An arginine on a glycine-rich loop is the most distinctive residue of this site, which also spans helices and strands of the target, a PadR family transcriptional regulator from Cytophagales. The binder is a nanobody. All structures and outcomes here are computed by a structural model, so the effects are plausible but untested by experiment.

Target sequence: MTTKGNYLGEFEELVLVSVAALMDEAYGVSIMNYIATEAGRDVNISAVHEVLKRLQRKGYLKSRMGGATQERGGRRKRYFNLTVSGRKNLEEAIRTKLQLYKQVPNFSLKLT

Starting nanobody: QVQLQESGGGLVQAGGSLRLSCTTSGLTSNILEISWFRQAPGEEREFVGAISVHWGDTDYADSVKGRFTISRDNAKNTFYLQMNSLKTEDTAVYYCAARVAVIGDPSGEKLYWGQGTQVTVSS

Modelled complex:
């Protein structure tokens, strides 16, 4: 049986890489918008937050409360960053996919 | 599209308590936050308090801290504003609002408002 933290669901991986890409600006709405823009997937905020909770429970994310701004009416945002474990698991998942993809015939026809 | 319906307003004596309800419906999966505002005649709407839908964090205006509490029922489609130790200054129309995540919006968010419910605190 696999141990905790040895695998990621597809959407979990997408959220995790999105958090990494957003650096210190990853919060629910920014993650949702990043996925819509960069991956072409419209996901609802409830789905994003559910995955964020799962990734945090798995030890792949940590969260902090950001400062309130006057533009937002004084409400604080919850920001997320990868933990060391989260980064390692993401890199392993990506590396595995890249190695398998390199074995696909005619791959060079679809780059750009 | 989110719809909000407030209920529970009424007349109450100073020092008393009242519980308002806000029932949400429609496309509720994108709601980030439920907040309460109030507006007395001739004044601008004033923030009262808010709860994060997914994380449960609450925030309150200084004028109501320690007296008002926001909570959510087990069905998670109704939010409450428990108002204790009411003062005549709390007299207002109370509104709930939903801050909703919107894909592609420059701000990323949109507010939806309920119809309001009158709270009158008599001395």
């Amino acid at each position: 049986m696999t141990t905790k933290g040895n695998y990621l669901g597809e959407f979990e991986e997408l959220v995790l890489v999105s958090v990494a890409a957003l650096m210190d600006e990853a919060y629910g709405v920014s993650i949702m918008n990043y996925i819509a823009t960069e991956a072409g997937r419209d996901v609802n905020i409830s789905a994003v937050h559910e995955v964020l909770k799962r990734l945090q429970r798995k030890g792949y994310l940590k969260s902090r409360m950001g400062g309130a701004t006057q533009e937002r009416g004084g409400r604080r945002k919850r920001y997320f960053n990868l933990t060391v474990s989260g980064r390692k698991n993401l890199e392993e998942a990506i590396r595995t996919k890249l190695q398998l993809y390199k074995q696909v015939p005619n791959f060079s026809l679809k780059l750009t | 599209q989110v719809q909000l319906q407030e209920s529970g307003g009424g007349l109450v004596q100073a020092g008393g308590s009242l519980r308002l309800s806000c029932t949400t419906s429609g496309l509720t999966s994108n709601i980030l936050e439920i907040s309460w505002f109030r507006q007395a005649p001739g004044e601008e709407r004033e923030f009262v308090g808010a709860i994060s839908v997914h994380w449960g964090d609450t925030d309150y205006a200084d004028s109501v801290k320690g007296r008002f509490t926001i909570s959510r029922d087990n069905a998670k489609n109704t939010f409450y504003l428990q108002m204790n130790s009411l003062k005549t200054e709390d007299t207002a129309v109370y509104y709930c609002a939903a801050r909703v995540a919107v894909i592609g919006d420059p701000s990323g968010e949109k507010l939806y408002w309920g119809q309001g419910t009158q709270v009158t605190v008599s001395s």

Numbering is sequential along each chain and follows no antibody scheme. Mutations are always in the nanobody, and each candidate is made from and compared with the baseline, the best design so far.

Initially, the loop arginine, target R75, forms a salt bridge with E33 of CDR1. CDR2 sets W55 among target H49, L52, K53, R78 and F80, while CDR3 rests A101 and I103 on target M32.

The first candidate carries H54→Q in CDR2, where histidine lies against target S46 and H49 and shares a backbone hydrogen bond with K53. Its rank is essentially unchanged, and the baseline stays. Glutamine keeps the H49 and K53 contacts and hydrogen-bonds to S46, while binder W55 loses its bond to target H49 and binder E109 its salt bridge to target R72. Gains and losses may cancel.

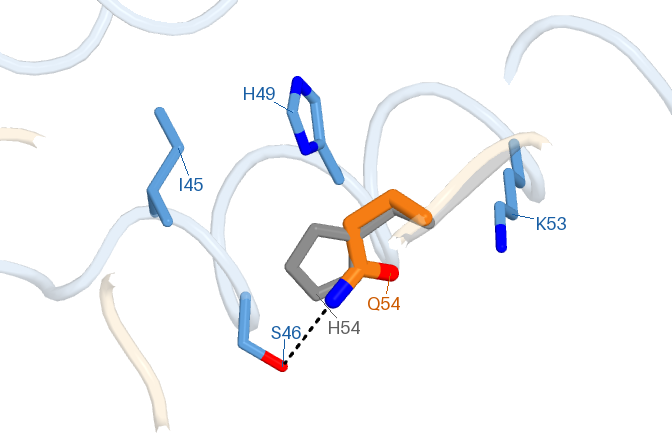
H54→Q beside target S46, H49 and K53, with the old side chain in gray, the new one in orange and target residues in blue. Throughout, dashed lines are the polar contacts of just the one model drawn; the description keeps to bonds found in a majority of the models.

D59→G removes a CDR2 aspartate that only grazes target R75. The calculation favors this candidate, which becomes the baseline. Glycine makes no lasting contact, but framework F47 now meets target G73 and binder D57 meets target M65, while CDR1 loses hydrogen bonds to target I45 and S46. A small shift in pose may be responsible, although the contacts give no clear explanation.

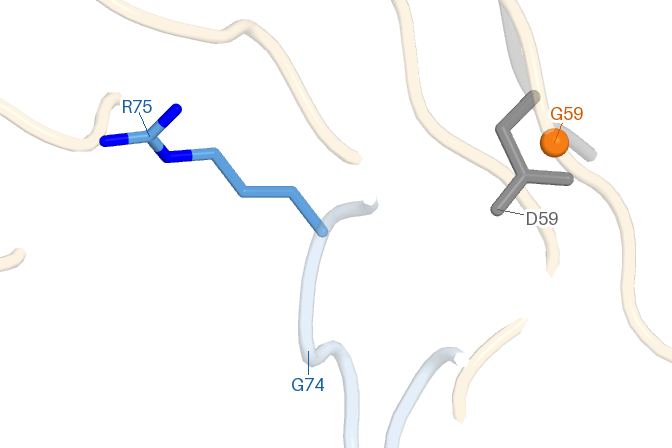
D59→G near target G74 and R75.

In CDR3, G104→H replaces a glycine that brushes target N33. The candidate ranks higher, and the mutation is carried forward. H104 shares a backbone hydrogen bond with target N33, and both rests against and hydrogen-bonds to D42. The gain probably comes from filling unused space with a polar ring suited to a neighboring carboxylate.

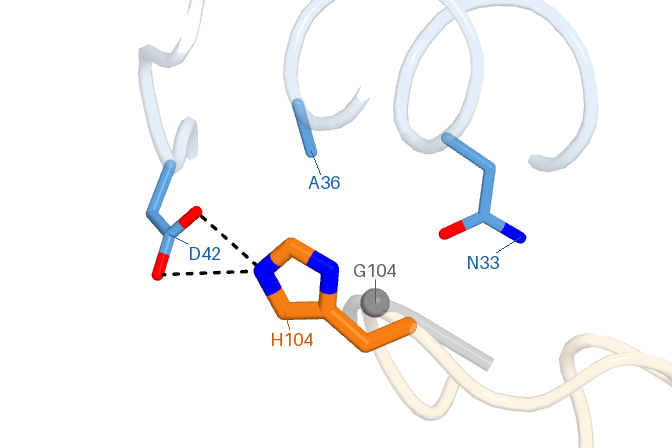
G104→H with target N33, A36 and D42.

H54→K/D57→N alters two CDR2 residues: the histidine beside target S46, H49 and K53, and an aspartate that touches M65 and forms a salt bridge with R78. This candidate ranks far lower and is dropped. The model cannot place it reliably on the target. Adding positive charge and removing negative charge near target K53 and R78 may be unfavorable, but the two effects are not separated.

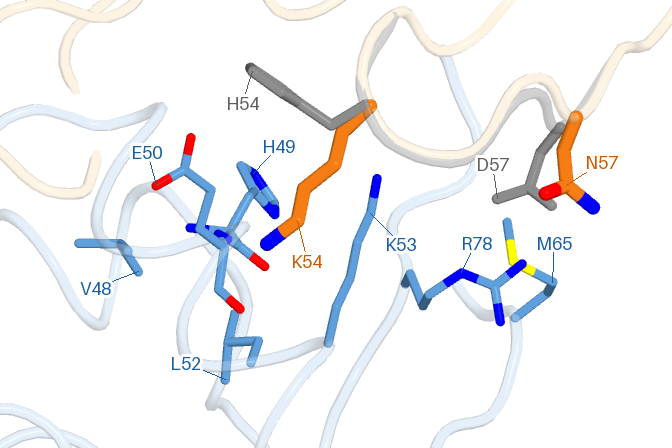
H54→K/D57→N, superposed on the baseline pose, with target H49, K53, M65 and R78.

D57→G/G108→A removes that same aspartate and adds a methyl group to a CDR3 glycine lying loosely against target V29 and N33. The calculation strongly disfavors the pair, so the baseline is kept. Again no dependable pose emerges. Glycine 57 offers target R78 no side chain at all, and alanine 108 may crowd or reshape CDR3; either could contribute.

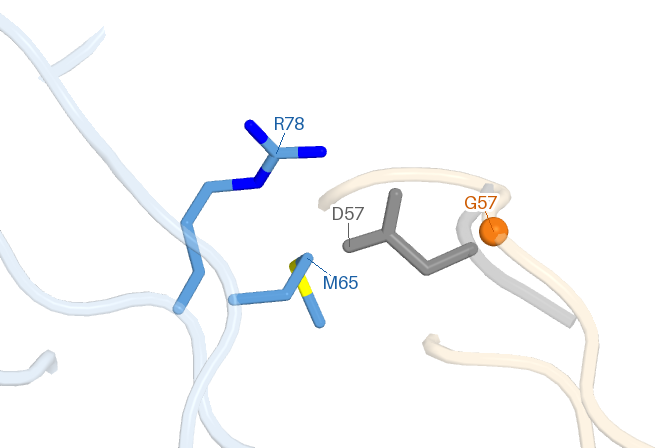
D57→G, overlaid on the baseline pose, with target M65 and R78.

G59→D/R99→H restores the aspartate at a position currently without steady contact, and replaces a CDR3 arginine that skims target G73 and R75. The result ranks higher and is adopted. H99 settles against target G74 and R75, and binder E109 also reaches R75, while D59 only grazes R76 and binder F47 leaves target G73. A compact, mostly neutral ring plausibly suits this basic loop better than arginine, though R99→H is not tested alone.

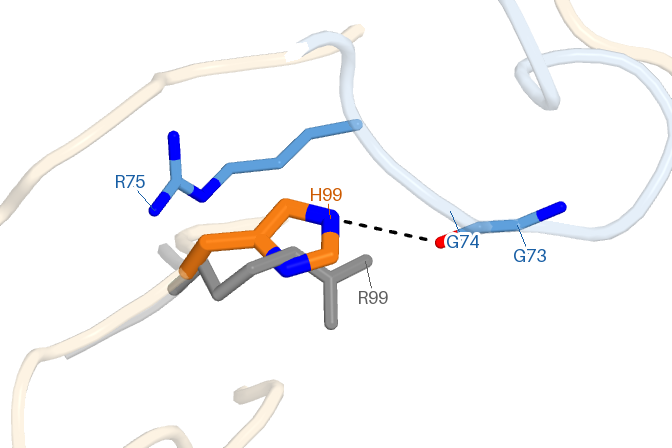
R99→H against target G73, G74 and R75.

D105→N neutralizes a CDR3 aspartate in marginal contact with target N33. The ranking is about level, leaving the baseline in place. Asparagine touches N33 just as lightly, suggesting that charge matters little at this peripheral position.

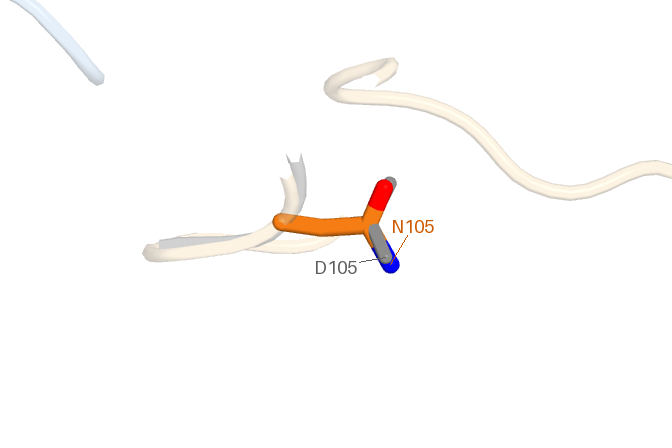
D105→N, with no target residue near enough to be drawn.

I103→N/L111→F changes a CDR3 isoleucine nestled against target M32, A36 and D42, along with a leucine that has no persistent target contact. The candidate falls far below the baseline and is discarded. N103 retains only M32, and F111 also stays clear of the target. Reduced coverage of the M32 and A36 patch is a likely cause, although phenylalanine could disturb the nanobody itself.

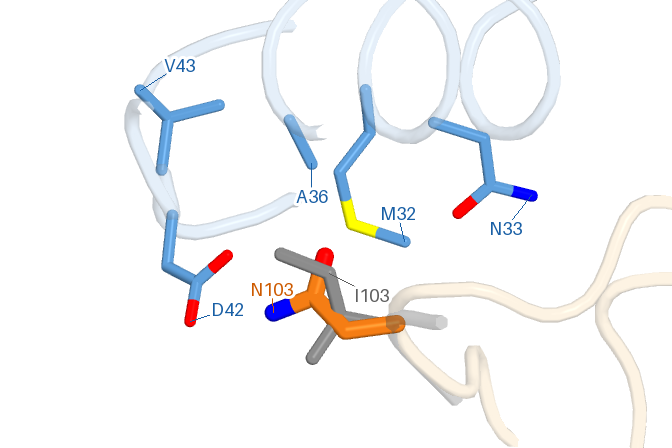
I103→N with target M32, A36 and D42.

S29→R/G108→K puts basic side chains in place of a CDR1 serine, which shares a backbone hydrogen bond with target S46, and the glycine near target V29 and N33. It ranks lower and is not kept. R29 preserves the backbone bond, and K108 finds no steady partner. Binder W55 gains contact with target Q56, but H104 no longer rests on target D42. Extra positive charge near a basic site, or a displaced CDR3, could account for the decline.

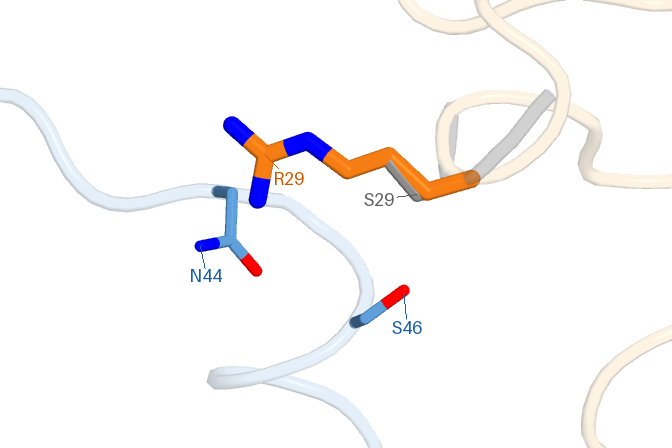
S29→R beside target N44 and S46.

H99→S/I103→P mutates two CDR3 residues, the histidine on target G74 and R75 and the isoleucine on M32, A36 and D42. This combination is heavily disfavored, and the baseline stands. Serine only skims target R72 and R75, and proline keeps just M32. Binder E33 regains a salt bridge to R75 and F47 moves against that loop, but binder L32 and E109 lose R75 and H104 loses its packing on D42. Shortening both side chains probably costs more than the rearrangement recovers.

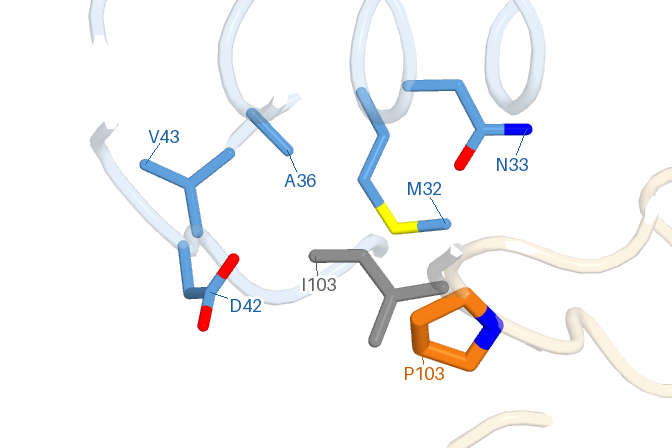
I103→P with target M32, A36 and D42.

E33→L exchanges the CDR1 glutamate lying against target R75 for a hydrophobic residue. The candidate ranks far lower and is set aside. Its position on the target becomes uncertain. Although E33 forms no salt bridge in this baseline, the single mutation suggests that its charge or polarity matters beside the arginine-rich loop.

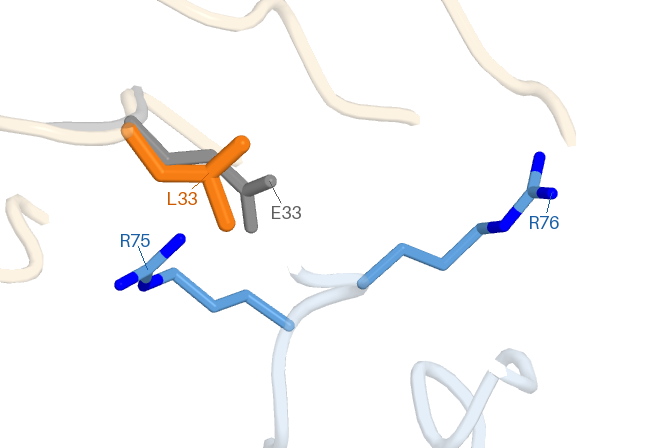
E33→L, superposed on the baseline pose, near target R75 and R76.

W55→T replaces the CDR2 tryptophan that hydrogen-bonds to target H49 and lies against L52, K53, R78 and F80. The calculation disfavors it by a wide margin, and tryptophan is retained. No convincing complex is predicted. Threonine is presumably too small to cover the leucine, the phenylalanine and the aliphatic stems of the basic residues while also reaching H49.

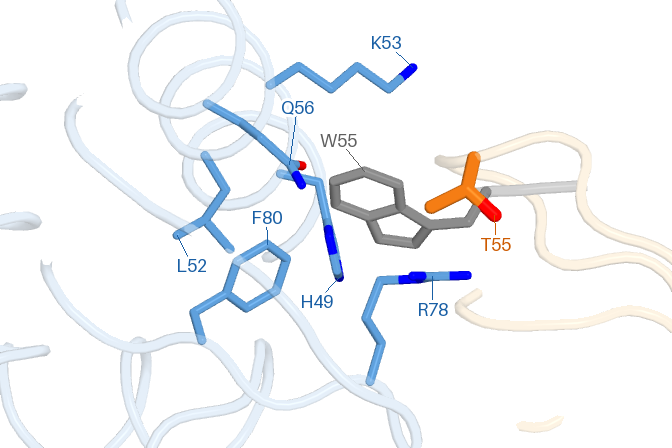
W55→T among target H49, L52, K53, R78 and F80.

L32→E/V102→L changes a CDR1 leucine touching target V29, I45 and R75, and a CDR3 valine that brushes M32 and N33. The pair is favored and becomes the baseline. E32 keeps the leucine's contacts and adds a hydrogen bond to target H49 and a salt bridge to R75, while L102 shares a backbone hydrogen bond with N33. Glutamate seems well matched, with methylenes for the hydrophobic residues and a carboxylate for the polar ones, but its contribution is not isolated.

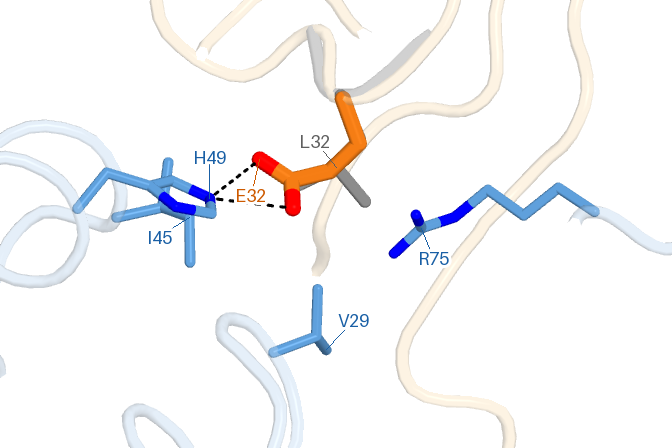
L32→E among target V29, I45, H49 and R75.

L111→M varies a CDR3 leucine that now just reaches target G73. The calculation shows no real preference, so leucine stays. Methionine makes the same faint contact, as might be expected for a similarly sized hydrophobic residue at the edge of the interface.

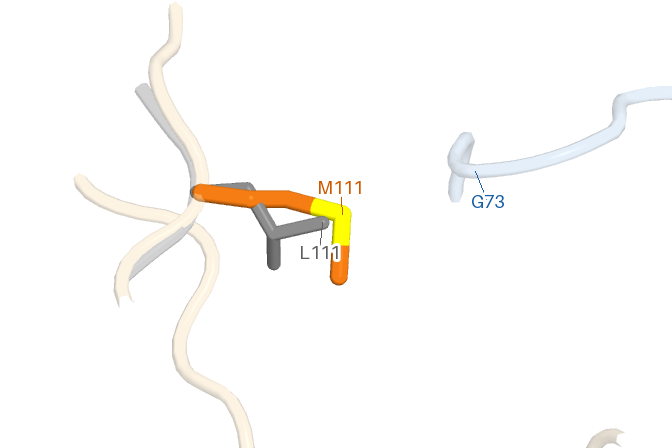
L111→M near target G73.

S29→P/D57→E replaces the serine with the backbone bond to target S46 and lengthens the acid paired with target R78. This candidate ranks alongside the baseline without displacing it. Proline, which lacks an amide hydrogen, loses the bond and only grazes target I45 and S46, while E57 keeps the salt bridge. The CDR1 bond appears dispensable in this context.

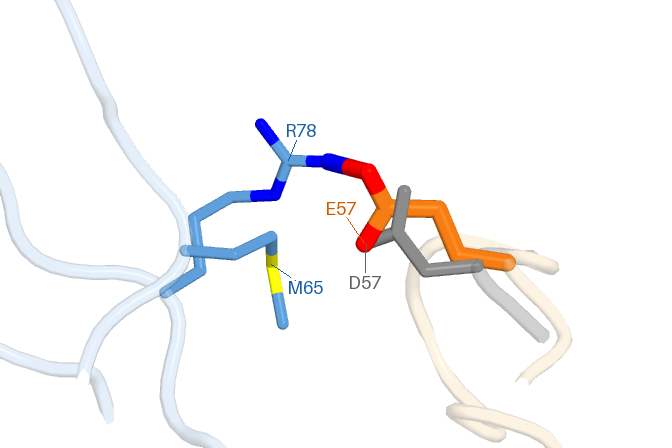
D57→E with target M65 and R78.

D57→N/I103→R neutralizes the partner of target R78 and replaces the isoleucine on target M32, A36 and D42. The rank hardly moves, and neither mutation is adopted. N57 hydrogen-bonds to R78, while R103 lies along M32 and D42 and bonds to the backbone of target V43. Binder L102 loses its bond to target N33, and H104 its packing on D42. Arginine's long stem may substitute for isoleucine where asparagine and proline fall short. The tolerance of N57 also points toward H54→K in the earlier H54→K/D57→N result, although the backgrounds differ.

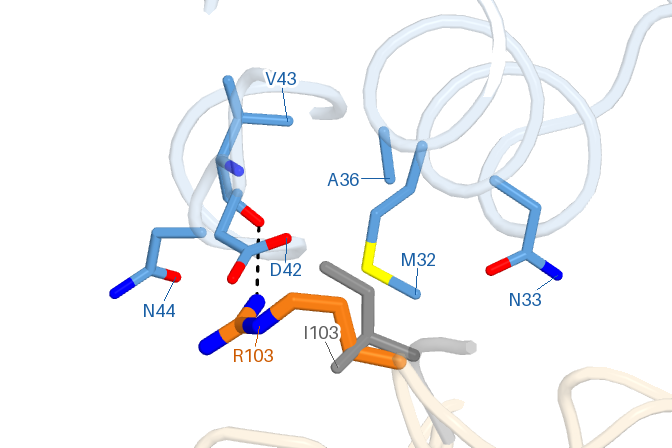
I103→R with target M32, A36, D42 and V43.

The best design overall is the candidate that introduces L32→E/V102→L. It differs from the start by L32→E/R99→H/V102→L/G104→H, with position 59 back at aspartate. It ranks far higher than the starting nanobody, and its interface is predicted with confidence.

Final nanobody: QVQLQESGGGLVQAGGSLRLSCTTSGLTSNIEEISWFRQAPGEEREFVGAISVHWGDTDYADSVKGRFTISRDNAKNTFYLQMNSLKTEDTAVYYCAAHVALIHDPSGEKLYWGQGTQVTVSS

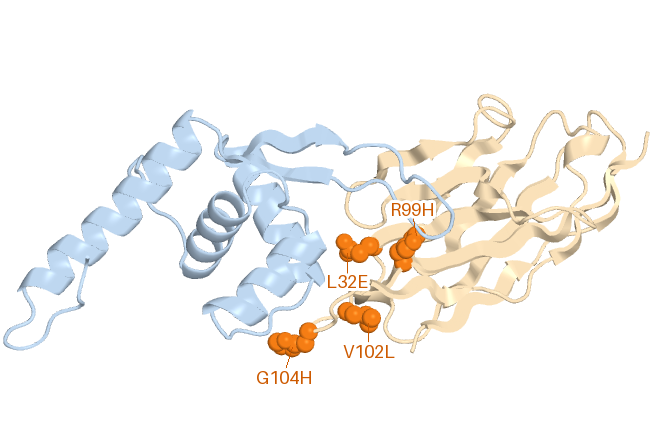
The final complex, with the target in pale blue, the nanobody in pale orange and side chains that differ from the start as orange spheres.

For this target, the predictions favor acidic and neutral polar groups around R75: glutamates at nanobody positions 32, 33 and 109, and histidine at 99. In CDR2 they favor tryptophan at 55 against target H49, L52 and F80, histidine or glutamine at 54, and an acid or amide at 57 facing target R78. In CDR3 they favor a side chain at 103 that spans target M32 and D42, such as isoleucine or arginine, with histidine at 104 bonding to D42. Positions 105 and 111 accept the conservative mutations N and M, respectively.

The clearest mutations to avoid are leucine at 33 and threonine at 55, each strongly disfavored alone. Evidence from paired mutations also argues, less directly, against lysine at 54, glycine at 57, serine at 99, asparagine or proline at 103, replacing the glycine at 108, and adding positive charge at 29 and 108 together.